Fitting a helical minibinder to an acidic, aromatic site on an SGNH hydrolase

A surface that mixes carboxylates with aromatic rings poses a double problem. The rings offer nonpolar area to cover, but a charged group that loses its water usually needs a polar partner in return. The target here, an SGNH hydrolase-type esterase domain-containing protein from unclassified Dehalococcoidia, presents such a surface, built mostly from loops. The starting binder has 77 residues and three helices.

Target sequence: MTTATVTSGADFRRVIFLHHSTGASLIEQGDVRQRLTGLGYEFYDHGYNDDGLVLADGTWTGRNFDVPDDNTDPDGFADIFAQPLQDPPDNTFSHLMQYDVIAFKSCFPVSDIQSDDQLAEYKSYYLSIRDRIDQYPNKIFIVVTPPPQVAAYTDPEAAARARAFANWLTSDEYLNGHPNVFTFDFFDLLADPSTNTLRTDYQTDEYDAHPNELANRTIGPPFADFIDQAIKTYTAG

Starting binder: DRRREFLRFLQRLMDKMNPEDRPHVKELIRKFKEFFNKNSDDGDLDDEEFDRAFEEFEEEAEEIEKKMKNRNKERRR

Predicted complex (target, then binder):
């Protein structure tokens, strides 16, 4: 029996990554676009509205998805995913839904979680996002956990809650029963396990939470490979 | 509270800044943390003096953001 009738990678060829500055550095310094292109995908990315959409060939378009308040915090993503699906696309969600695989992440400001109540709020936003995702089994969604803060901008309890949030997003509690949702644990790859802040060997300096070039070179290839593996896993199953 | 909201604003500026502009925000954060640590523990400022000093940090952050937005427009043109 042949498996030639299994949907080819062509059904999940167009990948979009909605991110901010830490995603931009990961893509550029981690060779993510070229690696995914070599695997047969079209990798698009979108940063802040001023940066806008970058095409699979690396062309900057000057166009954008009108990200509300230019916000990729958990509440901002919940707002995006609550938007109506429109044809032609006329909001952020509808633009994202023109792609086959949607990866998205918050940035390091999120990884300073002030209280158990705030942690619970963040989880509730991602539960609402998952409820919306469940309506679209023809798409693949990749949650990228927020990168850690540096010690200068957080405290041990707030950083531990950021770790707990990342751990929850990778857990069976979030993922089990939702086969088109995958989580890439960017936080864990970047954070010192003892402090839950950015590893010192991944820092440019103590006041900058942007991972350095070593971090991006180290993590970019696994990120690209994770996207490929998520697609293969979903389409094989 | 106001301190945490301001630090989060500064972190959003760091997230938005081009690499060459980040030193401006980092220096402001360093000065603010020193100000807050000194004055929250044993500072000589009364509440109104503290609030005015805090407002000066907030105004400086807004000026940095304004300068960044103008520079980003120039790069895009």

Every structure and outcome below comes from computer prediction, and none from a laboratory measurement. Each step mutates the best binder so far, called the parent, and is compared with it.

The first step changes arginine 4 to tyrosine and arginine 22 to tyrosine. In the first helix, Arg4 forms salt bridges with the target's Asp112 and Asp155 and hydrogen bonds to its Gln114. In the second, Arg22 packs against and hydrogen bonds to target His210. Predicted affinity decreases sharply, and no reliable binding pose emerges. Tyrosine cannot replace a salt bridge, though either mutation could be responsible.

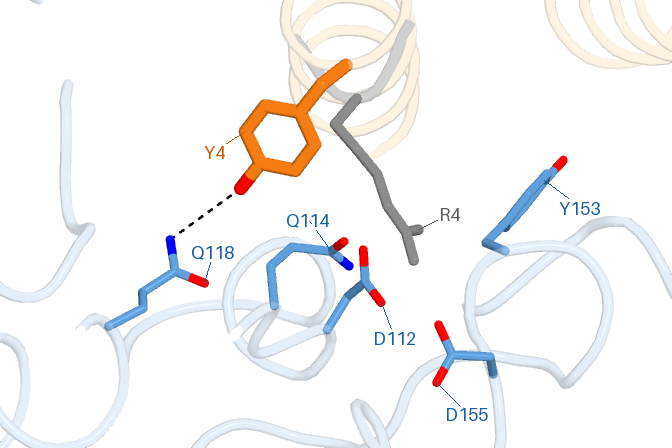
Arginine 4 to tyrosine near target Asp112, Gln114 and Asp155, with the old side chain gray, the new one orange and target residues blue. Each close-up shows one of several predicted models, with close polar atoms joined by dashes; only those that persist from model to model count as bonds in the text.

Step two changes glutamine 11 to tryptophan, methionine 14 to histidine and aspartate 15 to valine, all in the first helix. Gln11 touches target Phe108, Pro109 and Tyr153 and hydrogen bonds to Gln149. Met14 rests on target Phe108 and Asp208, while Asp15 hydrogen bonds to target His20, Ser21 and Tyr48. Predicted affinity falls steeply, leaving the pose uncertain. Valine lacks a polar side chain, and tryptophan may crowd its neighbours.

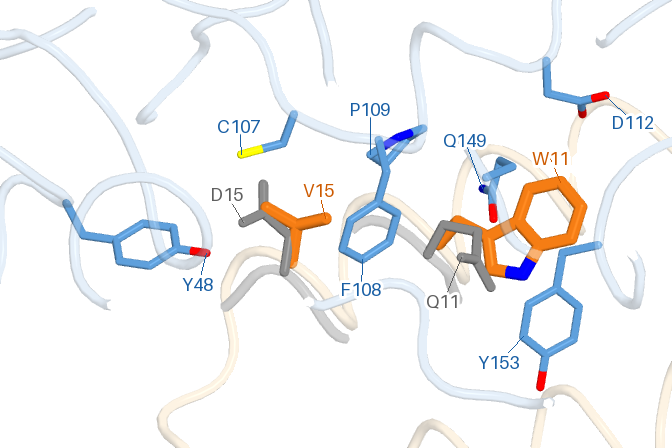
Aspartate 15 to valine and glutamine 11 to tryptophan, with target Tyr48, Phe108, Pro109 and Tyr153.

Step three pairs arginine 4 to methionine with lysine 26 to glutamate. Like Arg4, Lys26 in the second helix forms salt bridges, in its case with target Asp205 and Asp208, and it also lies against Tyr207. The result is a large decrease in predicted affinity, with no dependable pose. One mutation removes a positive charge and the other reverses one, plausibly turning attraction to the aspartates into repulsion.

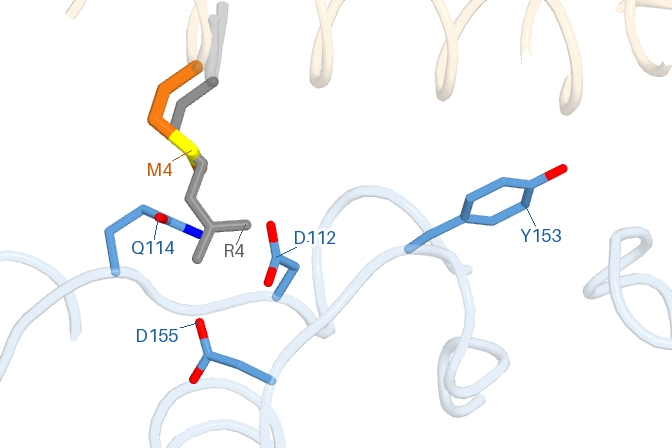
Arginine 4 to methionine, laid onto the parent's pose, near target Asp112 and Asp155.

Step four changes glutamine 11 to glutamate, aspartate 15 to proline and lysine 26 to glycine, replacing polar partners of the target's Gln149, Ser21 and Asp205 respectively. Predicted affinity decreases greatly, and the binder cannot be placed with confidence. Proline and glycine both tend to destabilize helices, so the fold may suffer along with the contacts.

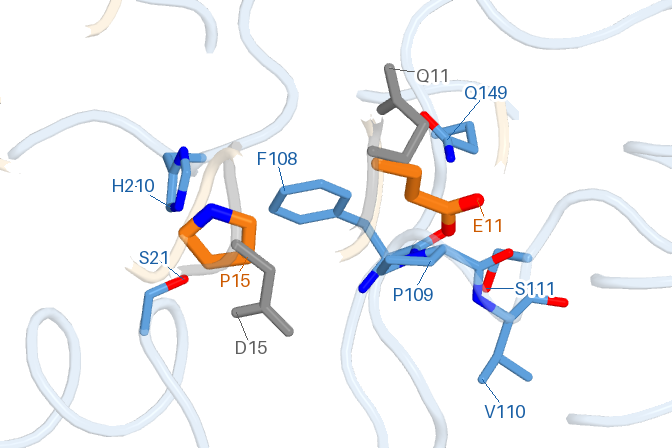
Glutamine 11 to glutamate and aspartate 15 to proline, laid onto the parent's pose, with target Ser21, Phe108 and Gln149.

In step five the mutations are arginine 22 to lysine, at the contact with target His210, and arginine 76 to glutamate. Arg76, in the third helix, hydrogen bonds to the backbone of target Asp50. Predicted affinity drops far below the parent's, without a trustworthy pose. Lysine keeps the charge but lacks arginine's flat guanidinium group, and glutamate may repel Asp50.

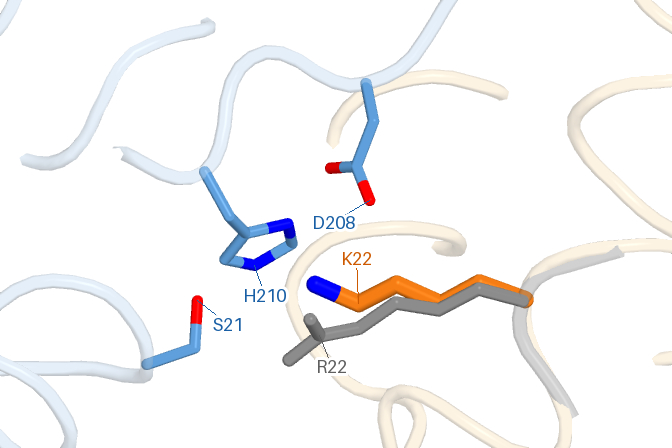
Arginine 22 to lysine, laid onto the parent's pose, near target Ser21, Asp208 and His210.

Step six combines arginine 22 to lysine with arginine 30 to glutamine. Arg30, in the second helix, packs against target Tyr207. Again predicted affinity decreases sharply and the pose is unresolved. Suspicion falls on the shared Lys22, suggesting that charge alone does not satisfy His210, but that mutation is not tested by itself.

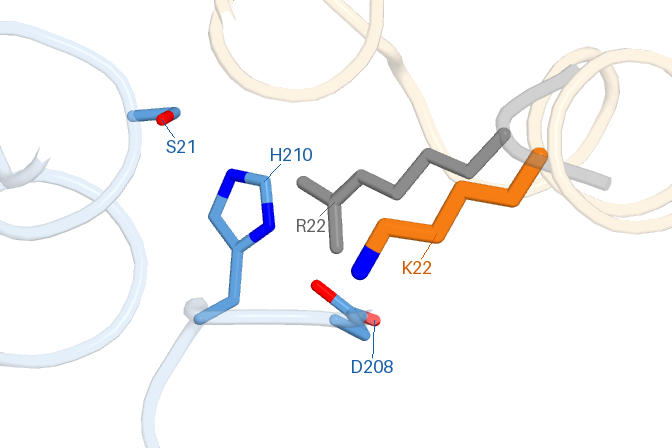
Arginine 22 to lysine, with target Ser21, Asp208 and His210.

Step seven changes methionine 14 to glutamate, lysine 16 to alanine and arginine 30 to phenylalanine. The old side chains rest on the target's Phe108 and Asp208, its Tyr48, and its Tyr207, respectively. A large loss of predicted affinity follows, with no credible pose. A carboxylate between Phe108 and Asp208 seems a poor match, and alanine probably falls short of Tyr48.

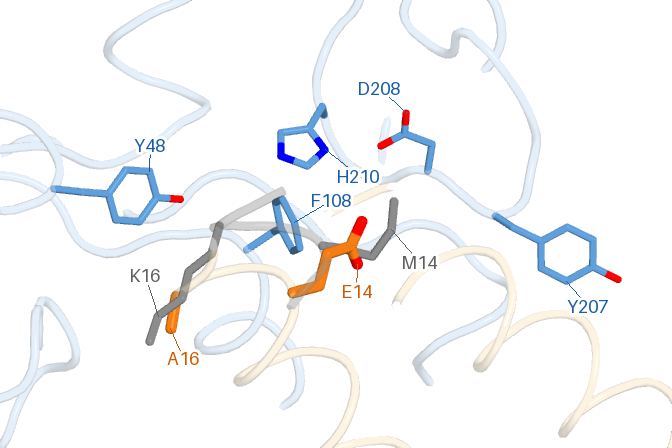
Methionine 14 to glutamate and lysine 16 to alanine, with target Tyr48, Phe108 and Asp208.

Step eight changes glutamine 11 to leucine, lysine 16 to tryptophan and arginine 76 to tyrosine, at the contacts with target Gln149, Tyr48 and Asp50. Predicted affinity decreases steeply, and no clear pose forms. Leucine cannot keep the hydrogen bond to Gln149, and the new rings may not fit. The parent is still the starting binder.

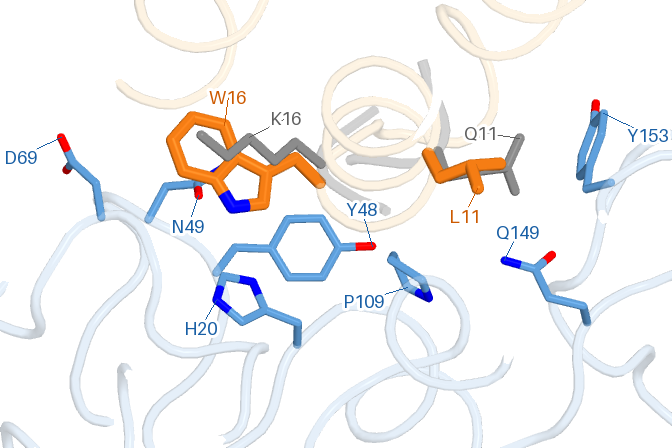
Glutamine 11 to leucine and lysine 16 to tryptophan, with target Tyr48, Pro109 and Gln149.

Step nine changes only arginine 30 to lysine, where the binder meets target Tyr207. Predicted affinity is essentially unchanged, and the parent stays. Lys30 makes no lasting contact. Elsewhere, binder Asp15 gains packing on target Phe108 and Pro109, while it and binder Arg8 lose hydrogen bonds to the target backbone. Arginine's contact with Tyr207 appears dispensable in this parent.

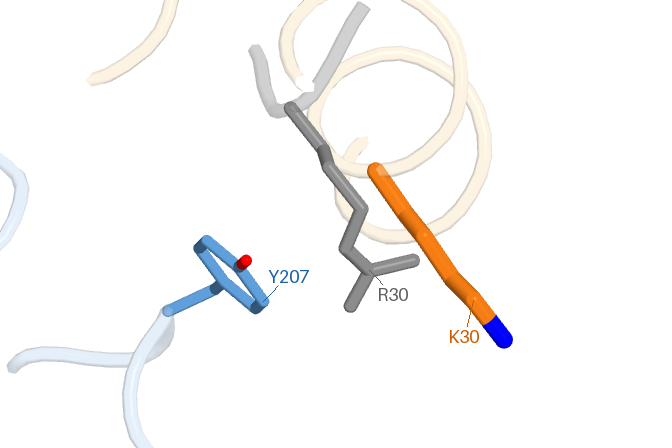
Arginine 30 to lysine beside target Tyr207.

Step ten changes glutamine 11 to serine and glutamate 63 to glutamine. Gln11 sits against target Phe108, Pro109, Gln149 and Tyr153, whereas Glu63, in the third helix, has no persistent contact. Predicted affinity increases, and this variant becomes the parent. Ser11 retains the hydrogen bond to Gln149 and the packing on Tyr153. Binder Asp15 now packs on Phe108 and Pro109 and adds a backbone hydrogen bond to target Tyr48, though it loses its bond to His20. A small polar residue may let the helix settle better. Gln63 makes no steady contact but removes a negative charge, so the credit cannot be assigned.

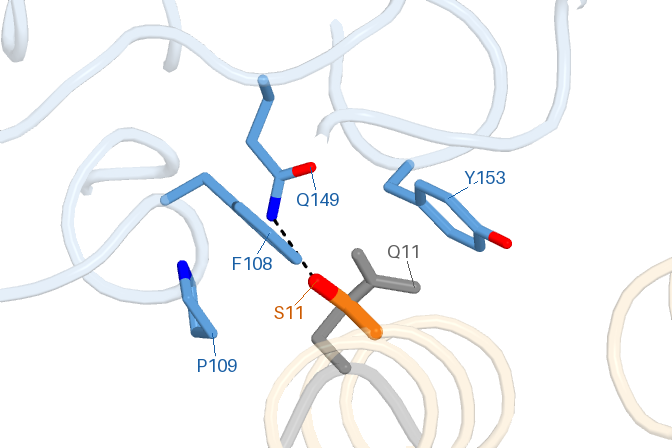
Glutamine 11 to serine among target Phe108, Pro109, Gln149 and Tyr153.

Step eleven changes isoleucine 29 to alanine in the second helix, where the parent packs on target Tyr153 and Tyr207. Predicted affinity increases, and the mutation is carried forward. Ala29 touches the same rings, so the contacts alone do not explain the gain. A methyl group may fit more comfortably than a branched chain, and alanine also favors helix formation.

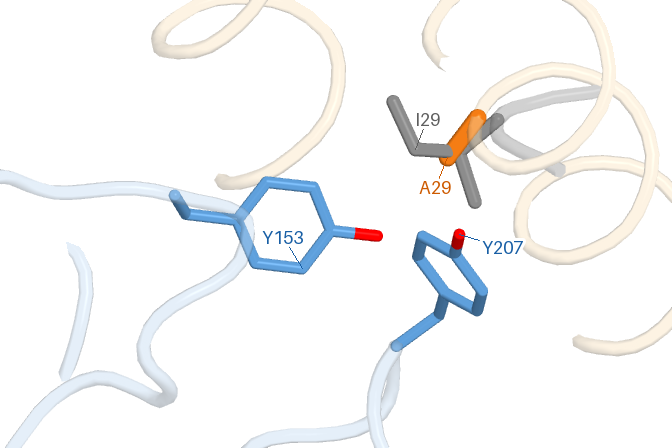
Isoleucine 29 to alanine, with target Tyr153 and Tyr207.

Step twelve changes lysine 67 to glutamate, at a third-helix position with no regular target contact. Predicted affinity holds about level, and the parent is retained. Glu67 is likewise out of contact, which probably explains why reversing the charge matters so little.

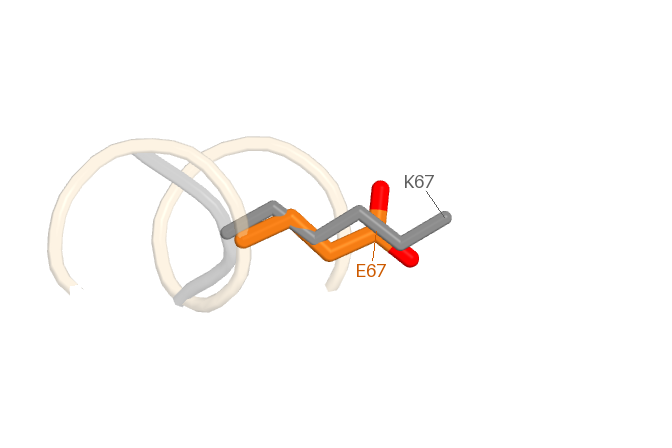
Lysine 67 to glutamate, with no target residue close enough to be drawn.

Step thirteen changes arginine 4 to tyrosine, serine 11 to leucine and asparagine 72 to arginine. Arg4 bridges target Asp112 and Asp155, Ser11 hydrogen bonds to target Gln149, and Asn72 only grazes target Asp50. Predicted affinity decreases sharply, and the pose becomes unreliable. Tyr4 and Leu11 have each appeared in an earlier large loss, and both remove polar interactions, but neither is isolated.

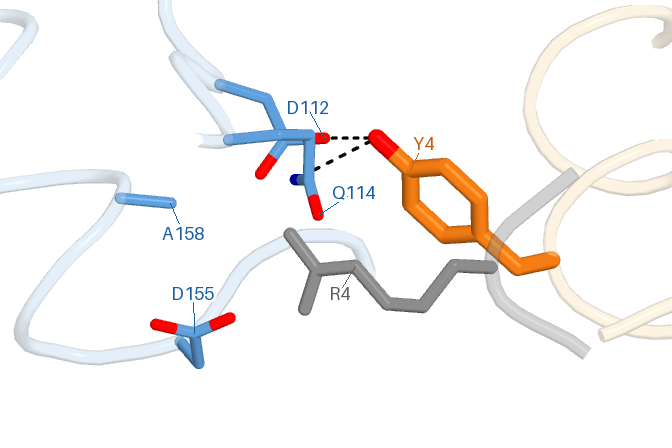
Arginine 4 to tyrosine near target Asp112, Gln114 and Asp155.

Step fourteen changes leucine 7 to methionine, lysine 26 to isoleucine and lysine 31 to arginine. Leu7 packs on target Tyr153, Lys26 lies on target Tyr207 and pairs with Asp205 and Asp208, and Lys31 has no stable contact. Predicted affinity increases, giving a new parent with all three mutations. Met7 stays on Tyr153 and Arg31 remains out of contact. Ile26 gives up the salt bridges but packs on the same residues, while binder Arg30 gains a salt bridge to Asp205. Position 26 therefore need not be positive, perhaps because Arg30 can compensate, although the gain belongs to the set as a whole.

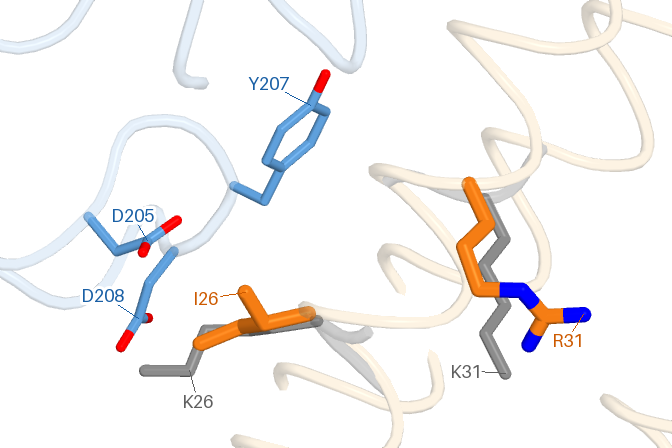
Lysine 26 to isoleucine and lysine 31 to arginine, with target Asp205, Tyr207 and Asp208.

Step fifteen changes arginine 4 to lysine, methionine 14 to tyrosine and arginine 22 to asparagine. The old residues contact the target's Asp112 and Asp155, its Phe108 and Asp208, and its His210, respectively. Predicted affinity decreases greatly, and the parent stands. Lys4 pairs only with Asp155, while binder Arg8 picks up Asp112. Tyr14 packs on Phe108 and His210, and Asn22 hardly reaches His210. Binder Asp15 also loses hydrogen bonds to target Ser21 and Tyr48. Shorter polar side chains and a bulkier ring may together unseat the binder.

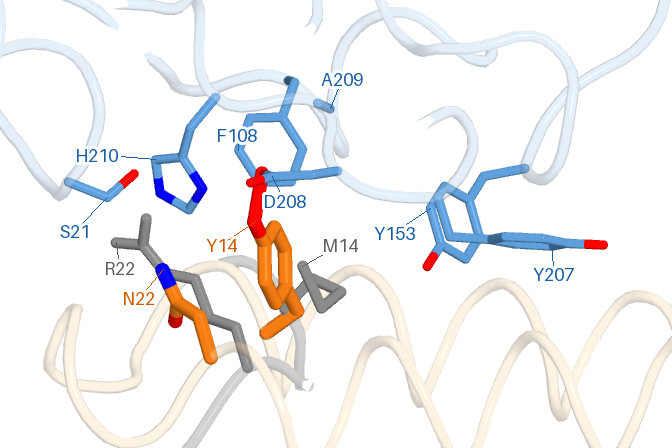
Methionine 14 to tyrosine and arginine 22 to asparagine, with target Phe108, Asp208 and His210.

The best design is the product of step fourteen, carrying Met7, Ser11, Ile26, Ala29, Arg31 and Gln63. Its interface is modelled with confidence, and its predicted affinity is far above the starting binder's.

Final binder: DRRREFMRFLSRLMDKMNPEDRPHVIELARRFKEFFNKNSDDGDLDDEEFDRAFEEFEEEAEQIEKKMKNRNKERRR

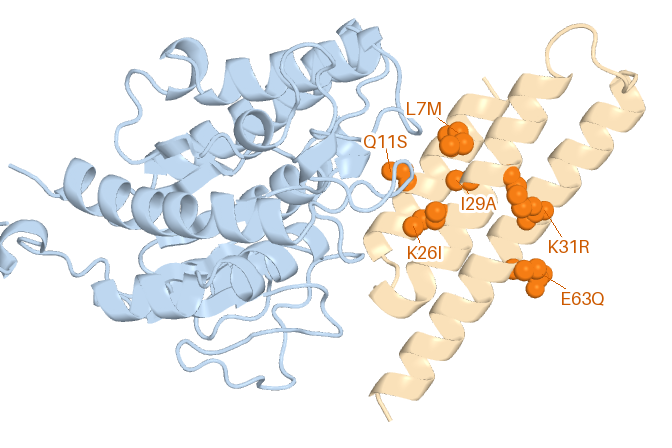
The final complex, with the target pale blue, the binder pale orange and side chains that differ from the start as orange spheres.

The predictions favor a binder whose first two helices carry most of the interface. They favor Arg4 across target Asp112 and Asp155, Arg22 against His210, Met14 on Phe108, and Asp15 hydrogen bonding to Ser21 and Tyr48. Every variant altering one of these four binder positions fares much worse, although always with other mutations present. Binder Arg12, Arg30 and Arg76 pair with target Asp73, Asp205 and Asp50, and Lys16 covers Tyr48.

Around the target's Tyr153 and Tyr207, the predictions favor modest side chains: a small polar one at binder position 11 that reaches Gln149, aliphatic ones at 7 and 26, and alanine at 29, the only gain traced to a single mutation. They argue against new aromatic bulk at the interface, added carboxylates facing the target's aspartates, and proline or glycine within the contacting helices.